# Fitting a minibinder to a basic, aromatic surface

How does a small helical protein grip a surface where greasy side chains sit among positive charges? That is the problem posed by this target, a CHAP domain-containing protein. The site consists largely of strands that present tryptophan, leucine and valine alongside lysine and arginine. Covering nonpolar groups generally pays, while stripping water from charges costs energy.

The target sequence: MATARILLCMFFLAFVGRSGLPGSNTVKNDTETLIAIAQSQIGVREVNGNNDGPEVEAYLAVADLKKGEPWCAAFLSWIFKQAGYQQPRTGWSPALFPEARWVKAPSRGLVFGIYFPALKRIAHCGMVERLKGSWLVCIEGNTNINGSREGDGVYRKLRHVKTIYRYANWMNNKKKKGVLR

The starting minibinder, 73 residues long: MKMTKEQMKEFLEMIEDEEYEDMDELFELLEEAFDEIMAKEGGVNFKKDLDEEELNELQDKVVELAWKKYKNR

Predicted starting complex, target first:
């Protein structure tokens, strides 16, 4: 009984995501396209736990990096590339937070950053999927959750807004220059 | 009374399910649990003072407390 419910949900999500072709360049569709792409990657895992595996390497390649590098920023860059954006293209988490893109309040599709005091910089990042009160449901690469026996991967994760260092908006539609299909 | 890893995963899945009918209550319990644990951590700036591993440990405590509140509602 539990197995059948899990299979049904995965099949429906996969079919819906596949048929969602963006035939227009509206701002509204860009956020939902980014989220759908991020959602499609939930379940990706490293192969040997060393920032490796074919999916992880595909993320890293977007930032001109090879396996073995931290990949949370490369994962976000890959999402934006899949959605047709020309930027960002980085594997360096701090580069996702230039001051011109800072946003004070969380919202769906923003990039968020976690500050590491030992490193004195942002060293982890992800995408806000949704907000409920003071809580974020986020989609993140190069992370783990409690109860998982698998290595690092792409996970959905809860985070309280008081634990987030910075948000950045990369969903700017200026890159769409009026080319329509 | 301890929460198993499987129970934590199931509870997180309920919280993450956008269609769950008790969604408002679940997030109220999460906020209550967060406030209770934060009261014990006075003087900590949670945006800057904790690394990812410490934030994960905080989240685990919050989720476990929220789950206990949910069971006892």
């Amino acid at each position: 009984m539990a197995t059948a419910r899990i299979l049904l949900c995965m099949f429906f999500l996969a079919f819906v995501g596949r048929s969602g072709l963006p035939g227009s360049n509206t701002v509204k569709n860009d956020t939902e396209t980014l989220i759908a792409i991020a959602q499609s990657q939930i379940g990706v895992r490293e192969v040997n736990g060393n920032n490796d595996g074919p999916e992880v390497e595909a993320y890293l390649a977007v930032a001109d990096l090879k396996k073995g590098e931290p990949w949370c920023a490369a994962f976000l860059s890959w999402i934006f590339k899949q959605a047709g954006y020309q930027q960002p293209r980085t594997g360096w988490s701090p580069a996702l937070f230039p001051e011109a893109r800072w946003v004070k309040a969380p919202s769906r599709g923003l990039v968020f950053g976690i500050y590491f005091p030992a490193l004195k910089r942002i060293a982890h990042c992800g995408m806000v999927e949704r907000l409920k009160g003071s809580w974020l449901v986020c989609i993140e690469g190069n992370t783990n959750i409690n109860g998982s026996r698998e290595g690092d991967g792409v996970y959905r994760k809860l985070r309280h807004v008081k634990t987030i260092y910075r948000y950045a908006n990369w969903m700017n539609n200026k890159k769409k220059k009026g080319v329509l299909r | 009374m301890k929460m198993t890893k499987e129970q934590m995963k199931e509870f997180l899945e309920m919280i993450e399910d956008e269609e769950y009918e008790d969604m408002d209550e679940l997030f109220e319990l999460l906020e209550e649990a967060f406030d209770e644990i934060m009261a014990k951590e006075g003087g900590v700036n949670f945006k800057k003072d904790l690394d990812e591993e410490e934030l994960n440990e905080l989240q685990d405590k919050v989720v476990e407390l929220a789950w206990k509140k949910y069971k006892n509602r």

All structures and binding effects here are inferred by computation, not observed in experiments.

Residues numbered up to 73 are the binder's, and every target residue mentioned is numbered above 100. In the starting model, binder helix 1 lies against R130 and R156, helix 2 covers W135, the following loop runs along V161 to Y165, and helix 3 reaches K157 and R159. Each mutant is made from the incumbent, the best design so far.

## 1. K5M

The first substitution is K5M, and the result is predicted to be about as tight a binder as the starting design. In helix 1, methionine rests against the target's G147 just as lysine does, which suggests that the charge matters little here. Elsewhere D51 meets F116 and E52 hydrogen bonds to H124, without evident benefit. The starting design remains the incumbent.

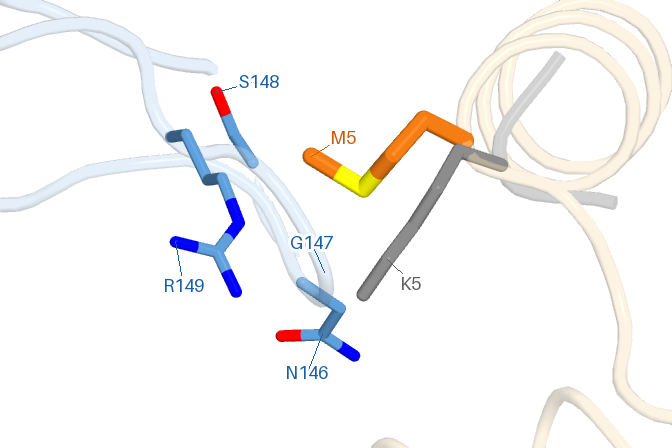
K5M, with the old side chain in gray, the new one in orange, and target residues N146, G147, S148 and R149 in blue. The close-ups each come from a single predicted structure, whose polar contacts are dashed; the description keeps to bonds found in a majority of the models.

## 2. L55T

The binder is changed by L55T, and predicted binding is impaired. This helix 3 position touches the target's T163 either way, but threonine is shorter and more polar, and probably fills the space less well. The binder's K47 also loses its hydrogen bonds to the backbone of V161 and I164, and E31 loses its bond to H160. Leucine stays.

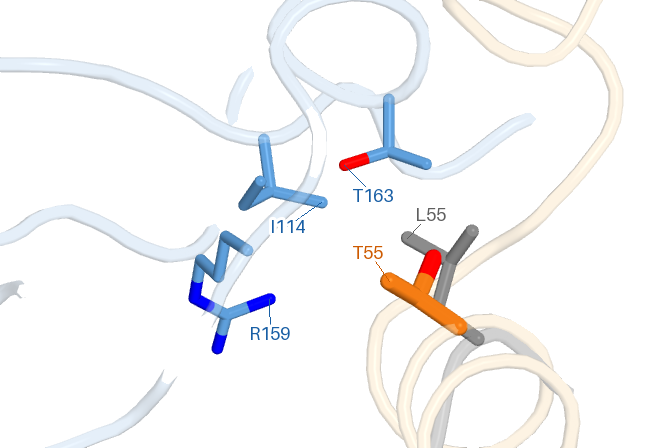
L55T beside target residues I114, R159 and T163.

## 3. L12R+F34Y+L55A

Judged against the incumbent, L12R+F34Y+L55A confers greatly diminished binding in the model. Position 12 in helix 1 only grazes the target before and after. In helix 2, Y34 keeps the phenylalanine's contacts with W135 and H160 but loses K162, while nearby E31 trades its hydrogen bonds to W135 and H160 for bonds to S134. A55 still meets T163, with much less nonpolar surface to offer. The blame cannot be apportioned, and none of the three is kept.

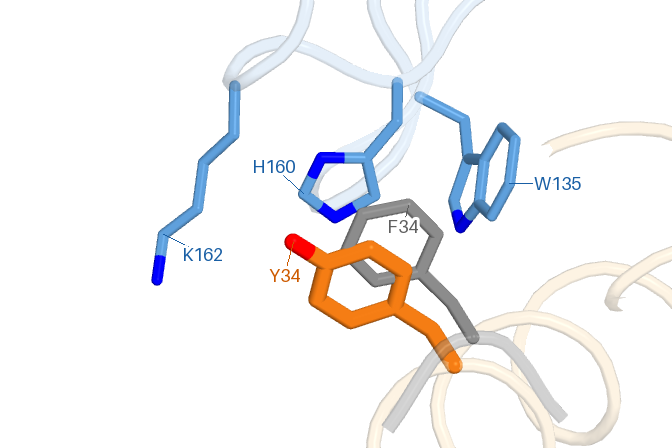
F34Y with target residues W135, H160 and K162.

## 4. F27E+E31W+E52F

With F27E+E31W+E52F, the computed association seems to deteriorate sharply. The mutant cannot be placed reliably on the target, so only the old contacts offer clues. In helix 2, F27 lies against K132, W135 and L158, and E31 hydrogen bonds to W135 and H160. In helix 3, E52 forms salt bridges with K157 and R159. Putting a charge on the nonpolar patch could hurt, as could replacing either acid with a ring. The incumbent stands.

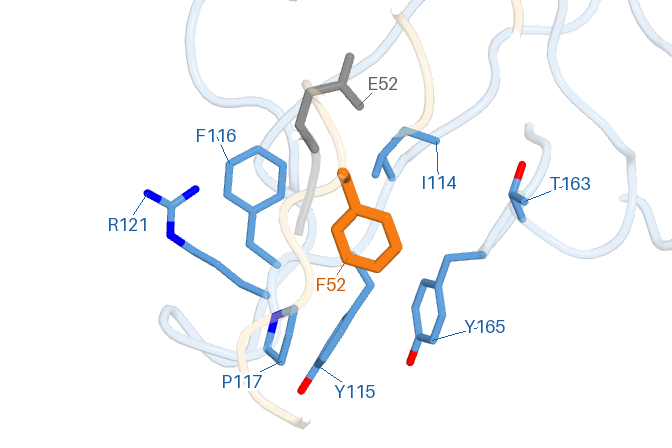
E52F, with the mutant overlaid on the earlier design's pose, near target residues including I114, Y115, F116 and Y165.

## 5. M8F+F27Y+D49E

After M8F+F27Y+D49E, the binder is expected to hold on about as tightly as the incumbent does. Y27 keeps the ring's contacts with K132, W135 and L158, so the added hydroxyl appears tolerable. Position 8 in helix 1 gives up a faint touch on N146, and loop position 49 still only brushes P117. K47 loses its bonds to V161 and I164, perhaps offset by gains such as E52 bonding to H124. Nothing is carried forward.

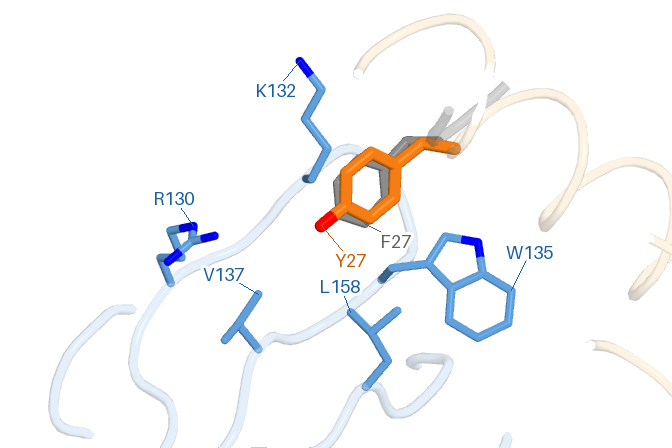
F27Y among target residues R130, K132, W135, V137 and L158.

## 6. F27Y+L30M+D49Y

Next comes F27Y+L30M+D49Y, predicted to give a far looser binder than the incumbent. The binder shifts on the target: Y27 loses W135, and its helix 2 neighbor M30 keeps W135 but loses the leucine's contact with L158. In the loop, Y49 finds no lasting partner, F46 leaves T163, and K47 loses its bonds to the backbone of V161 and K162. Since the previous mutant tolerates F27Y, suspicion falls on L30M, D49Y or the combination. All are discarded.

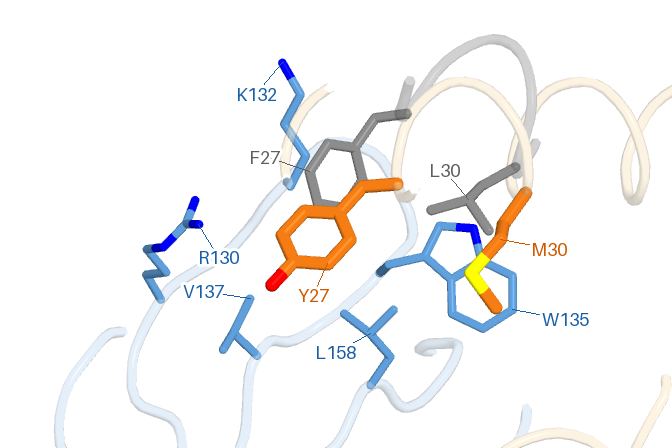
F27Y and L30M with target residues R130, K132, W135, V137 and L158.

## 7. E16F

The binder is changed by E16F, and what follows is enhanced predicted binding. In helix 1, glutamate leans on R156 and hydrogen bonds to R130 through its backbone. Phenylalanine preserves both interactions and also reaches V137, K157 and L158, while L12 picks up N146. Despite the surrounding positive charge, the glutamate makes no salt bridge, so a ring that covers valine, leucine and the hydrocarbon stems of basic residues is plausibly the better fit. This mutant becomes the incumbent.

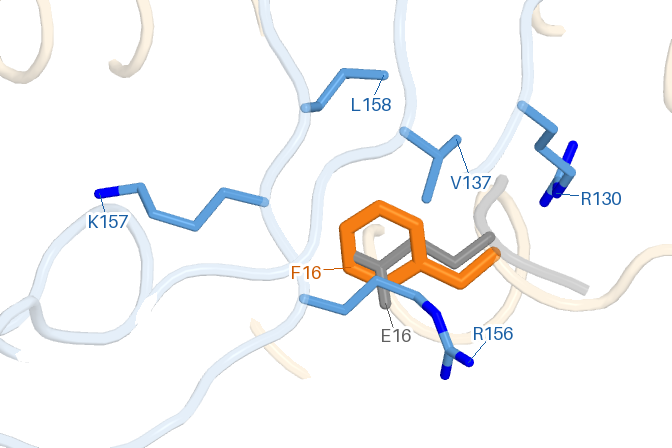
E16F among target residues R130, V137, R156, K157 and L158.

## 8. Y20E+F27Y+N56D

Judged against the new incumbent, Y20E+F27Y+N56D confers improved binding in the model. In helix 3, N56 hydrogen bonds to K157, whereas the similarly sized D56 forms salt bridges with K157 and R159. Loop position 20 has no persistent target contact in either form, and Y27 retains K132 and W135 while releasing L158. The new charge pairing is the likeliest explanation, though no mutant isolates it. All three substitutions join E16F in the incumbent.

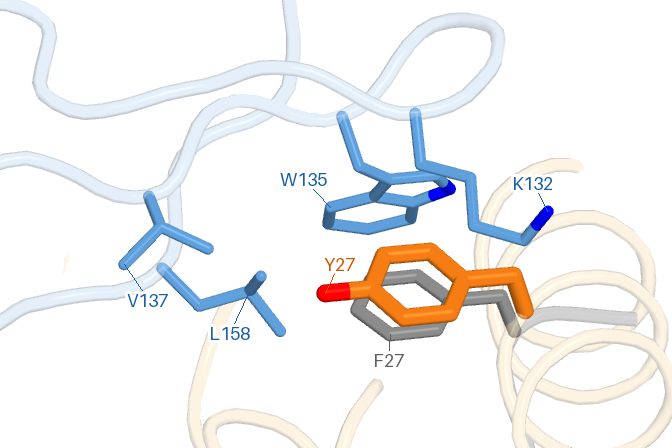
F27Y beside target residues K132, W135, V137 and L158.

## 9. Y27F+E31L+K47Q

With Y27F+E31L+K47Q, the predicted association seems to deteriorate severely, and no trustworthy arrangement of the complex emerges. Y27F restores a ring that earlier designs accommodate, making the other changes more suspect. Leucine cannot reproduce E31's hydrogen bonds to W135 and H160, and glutamine may disturb the loop where K47 bonds to the backbone of V161, K162 and I164. The mutant is dropped.

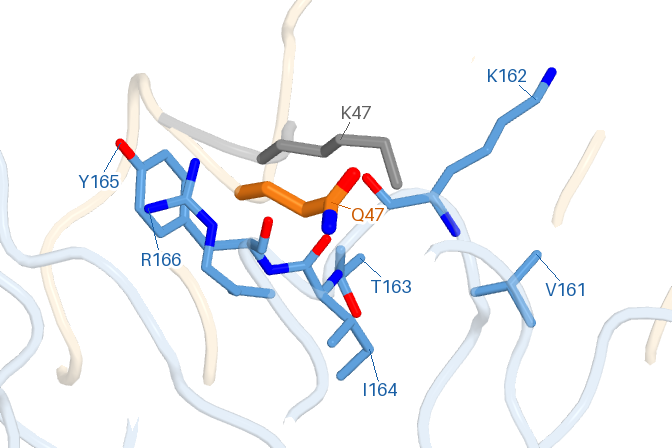
K47Q, with the mutant overlaid on the earlier design's pose, beside target residues V161 through R166.

## 10. D60Y

After D60Y, the modelled binder holds the target about as tightly as the incumbent does. The incumbent's D60, in helix 3, hardly reaches N146. Tyrosine settles against that target loop residue, but Q59 loses its hydrogen bond to the backbone of L158. The gain and loss may cancel, and D60 stays.

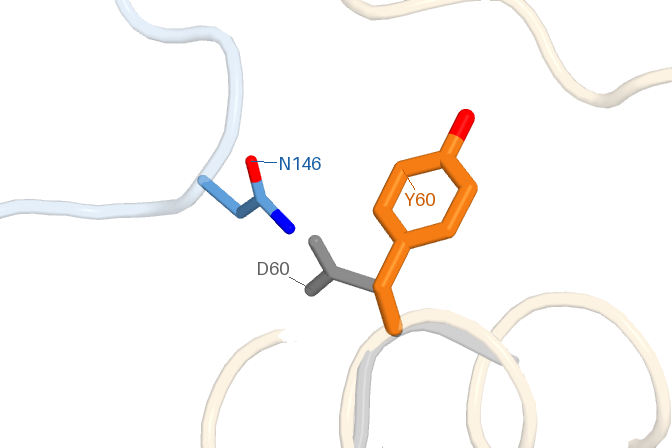
D60Y next to target residue N146.

## 11. L50M

Here L50M is under evaluation, and the result is computed to be about as tight a binder as the incumbent. Leucine and methionine both merely skim Y115 and P117 from the binder's loop, so this conservative swap probably has little to act on. It is not adopted.

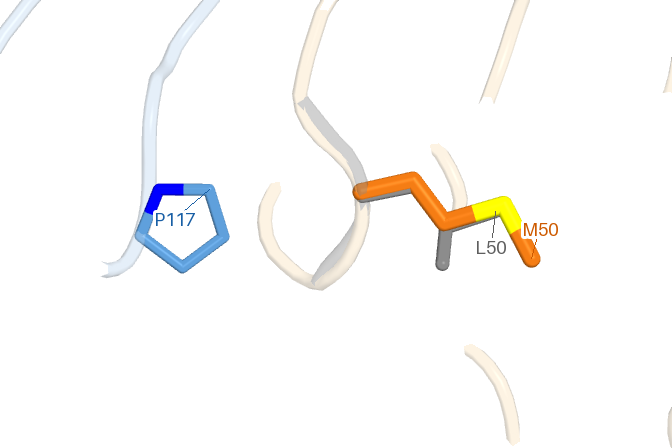
L50M near target residue P117.

## 12. M8S+E18D+Y27R

The binder is changed by M8S+E18D+Y27R, and a large predicted impairment follows. Position 8 stays clear of the target. In the loop after helix 1, D18 preserves the glutamate's salt bridge to R130 and adds one to K132. R27 keeps K132 but loses W135, and the binder's D24 no longer pairs with K132. Trading a ring for a positive charge beside a target lysine looks costly, although the changes are confounded. The incumbent is unchanged.

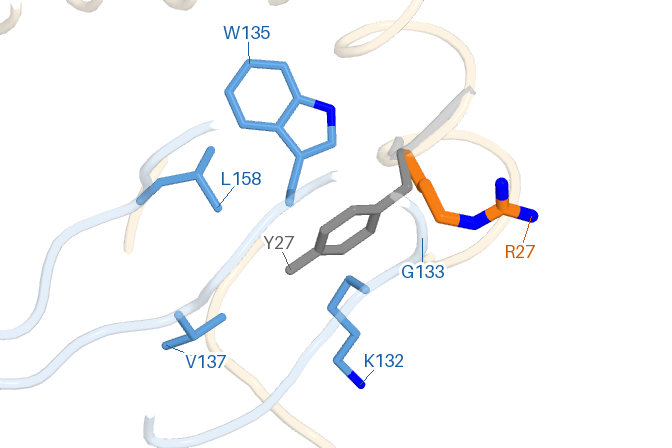
Y27R with target residues K132, G133, W135, V137 and L158.

## 13. Y27R

Judged against the incumbent, Y27R alone confers diminished predicted binding. Arginine contacts K132 and G133, abandoning W135. The D24 salt bridge to K132 disappears again, and E31 swaps its bonds to W135 and H160 for the backbone of S134. New contacts between I15 and K132 apparently do not compensate. This supports an aromatic ring at position 27, and the steeper fall of the previous mutant suggests that M8S or E18D adds harm there. Y27 is retained.

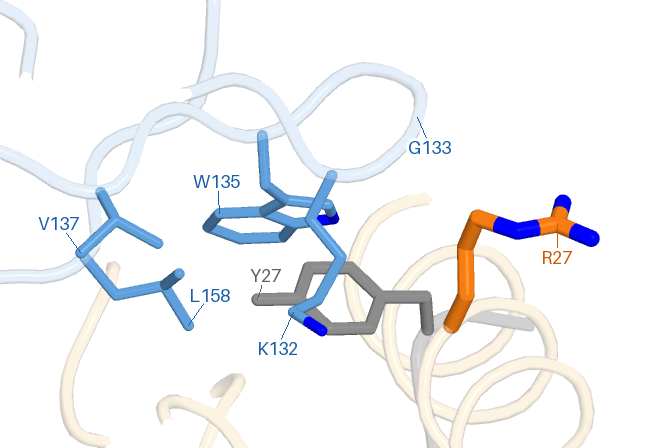
The single substitution Y27R among target residues K132, G133, W135, V137 and L158.

## 14. F16L+D49V+D60K

With F16L+D49V+D60K, the modelled association seems to deteriorate. L16 still touches V137, R156 and L158 but falls short of K157. V49 remains at the fringe of P117, and K60 moves against N146. Elsewhere Y27 and Q59 gain packing with L158, but M23 leaves K132 and K47 loses its bonds to V161 and K162. The smaller side chain at 16, the loosened loop or the added net positive charge could each contribute. None of the substitutions is kept.

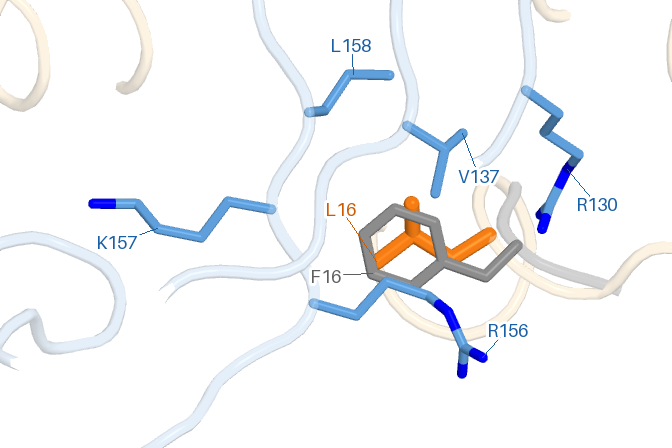
F16L among target residues R130, V137, R156, K157 and L158.

## 15. F16W+Y27R+K48Q

After F16W+Y27R+K48Q, the binder is predicted to hold on far more loosely than the incumbent does. W16 keeps most of phenylalanine's partners but misses L158, R27 again loses W135, and E18 parts from R130. In the loop, Q48 lies against Y115 and Y165 much as lysine does. Y27R is unfavorable by itself, and the bulky tryptophan may compound the damage. The mutant is set aside.

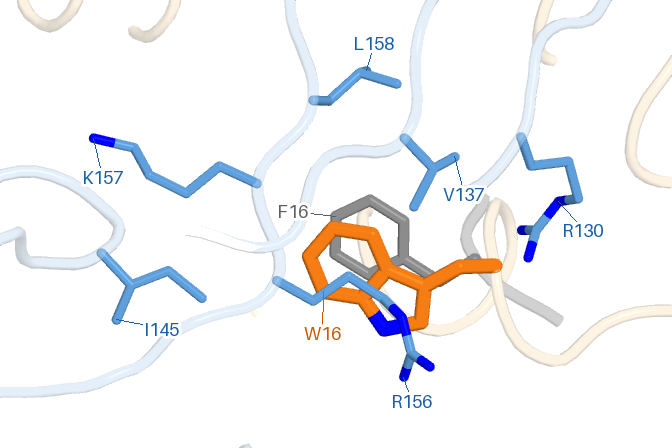
F16W, with the old binder overlaid on the new pose, near target residues including R130, V137, R156, K157 and L158.

## What this target wants

The best design is mutant 8, which carries E16F+Y20E+F27Y+N56D. It is predicted to bind far better than the starting design, with a confidently modelled interface.

Its sequence: MKMTKEQMKEFLEMIFDEEEEDMDELYELLEEAFDEIMAKEGGVNFKKDLDEEELDELQDKVVELAWKKYKNR

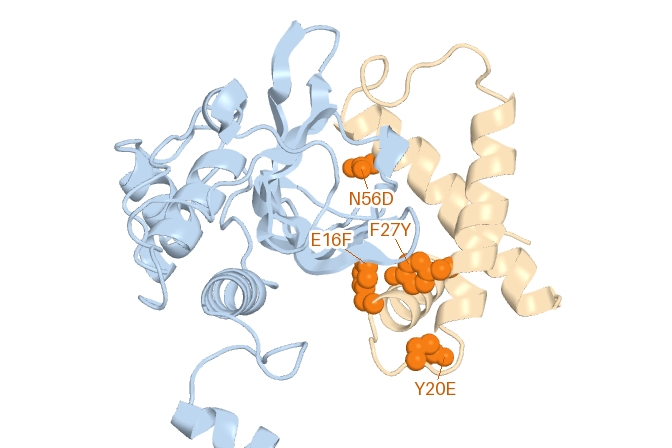
The final complex, with the target in pale blue, the binder in pale orange, and side chains that differ from the start as orange spheres.

The predictions favor nonpolar cover for the target's W135, V137 and L158. That means phenylalanine at binder position 16, phenylalanine or tyrosine at 27, and L30 and F34 alongside, though the last two are changed only in combinations. Leucine is preferred at 55, against I114 and T163.

Around this core, they favor acids with specific partners: E18 with R130, D24 with K132, and E52 and D56 with K157 and R159. E31's hydrogen bonds to W135 and H160 also look worth preserving, as does the hold of K47 on the target backbone.

The models argue against arginine at 27 and a small or polar residue at 55, and, less directly, against a hydrophobic replacement for E31. The single substitutions at peripheral positions 5, 50 and 60 make little predicted difference. On this basic surface, the favored binder places its negative charges where they can pair and its rings where there is hydrocarbon to cover.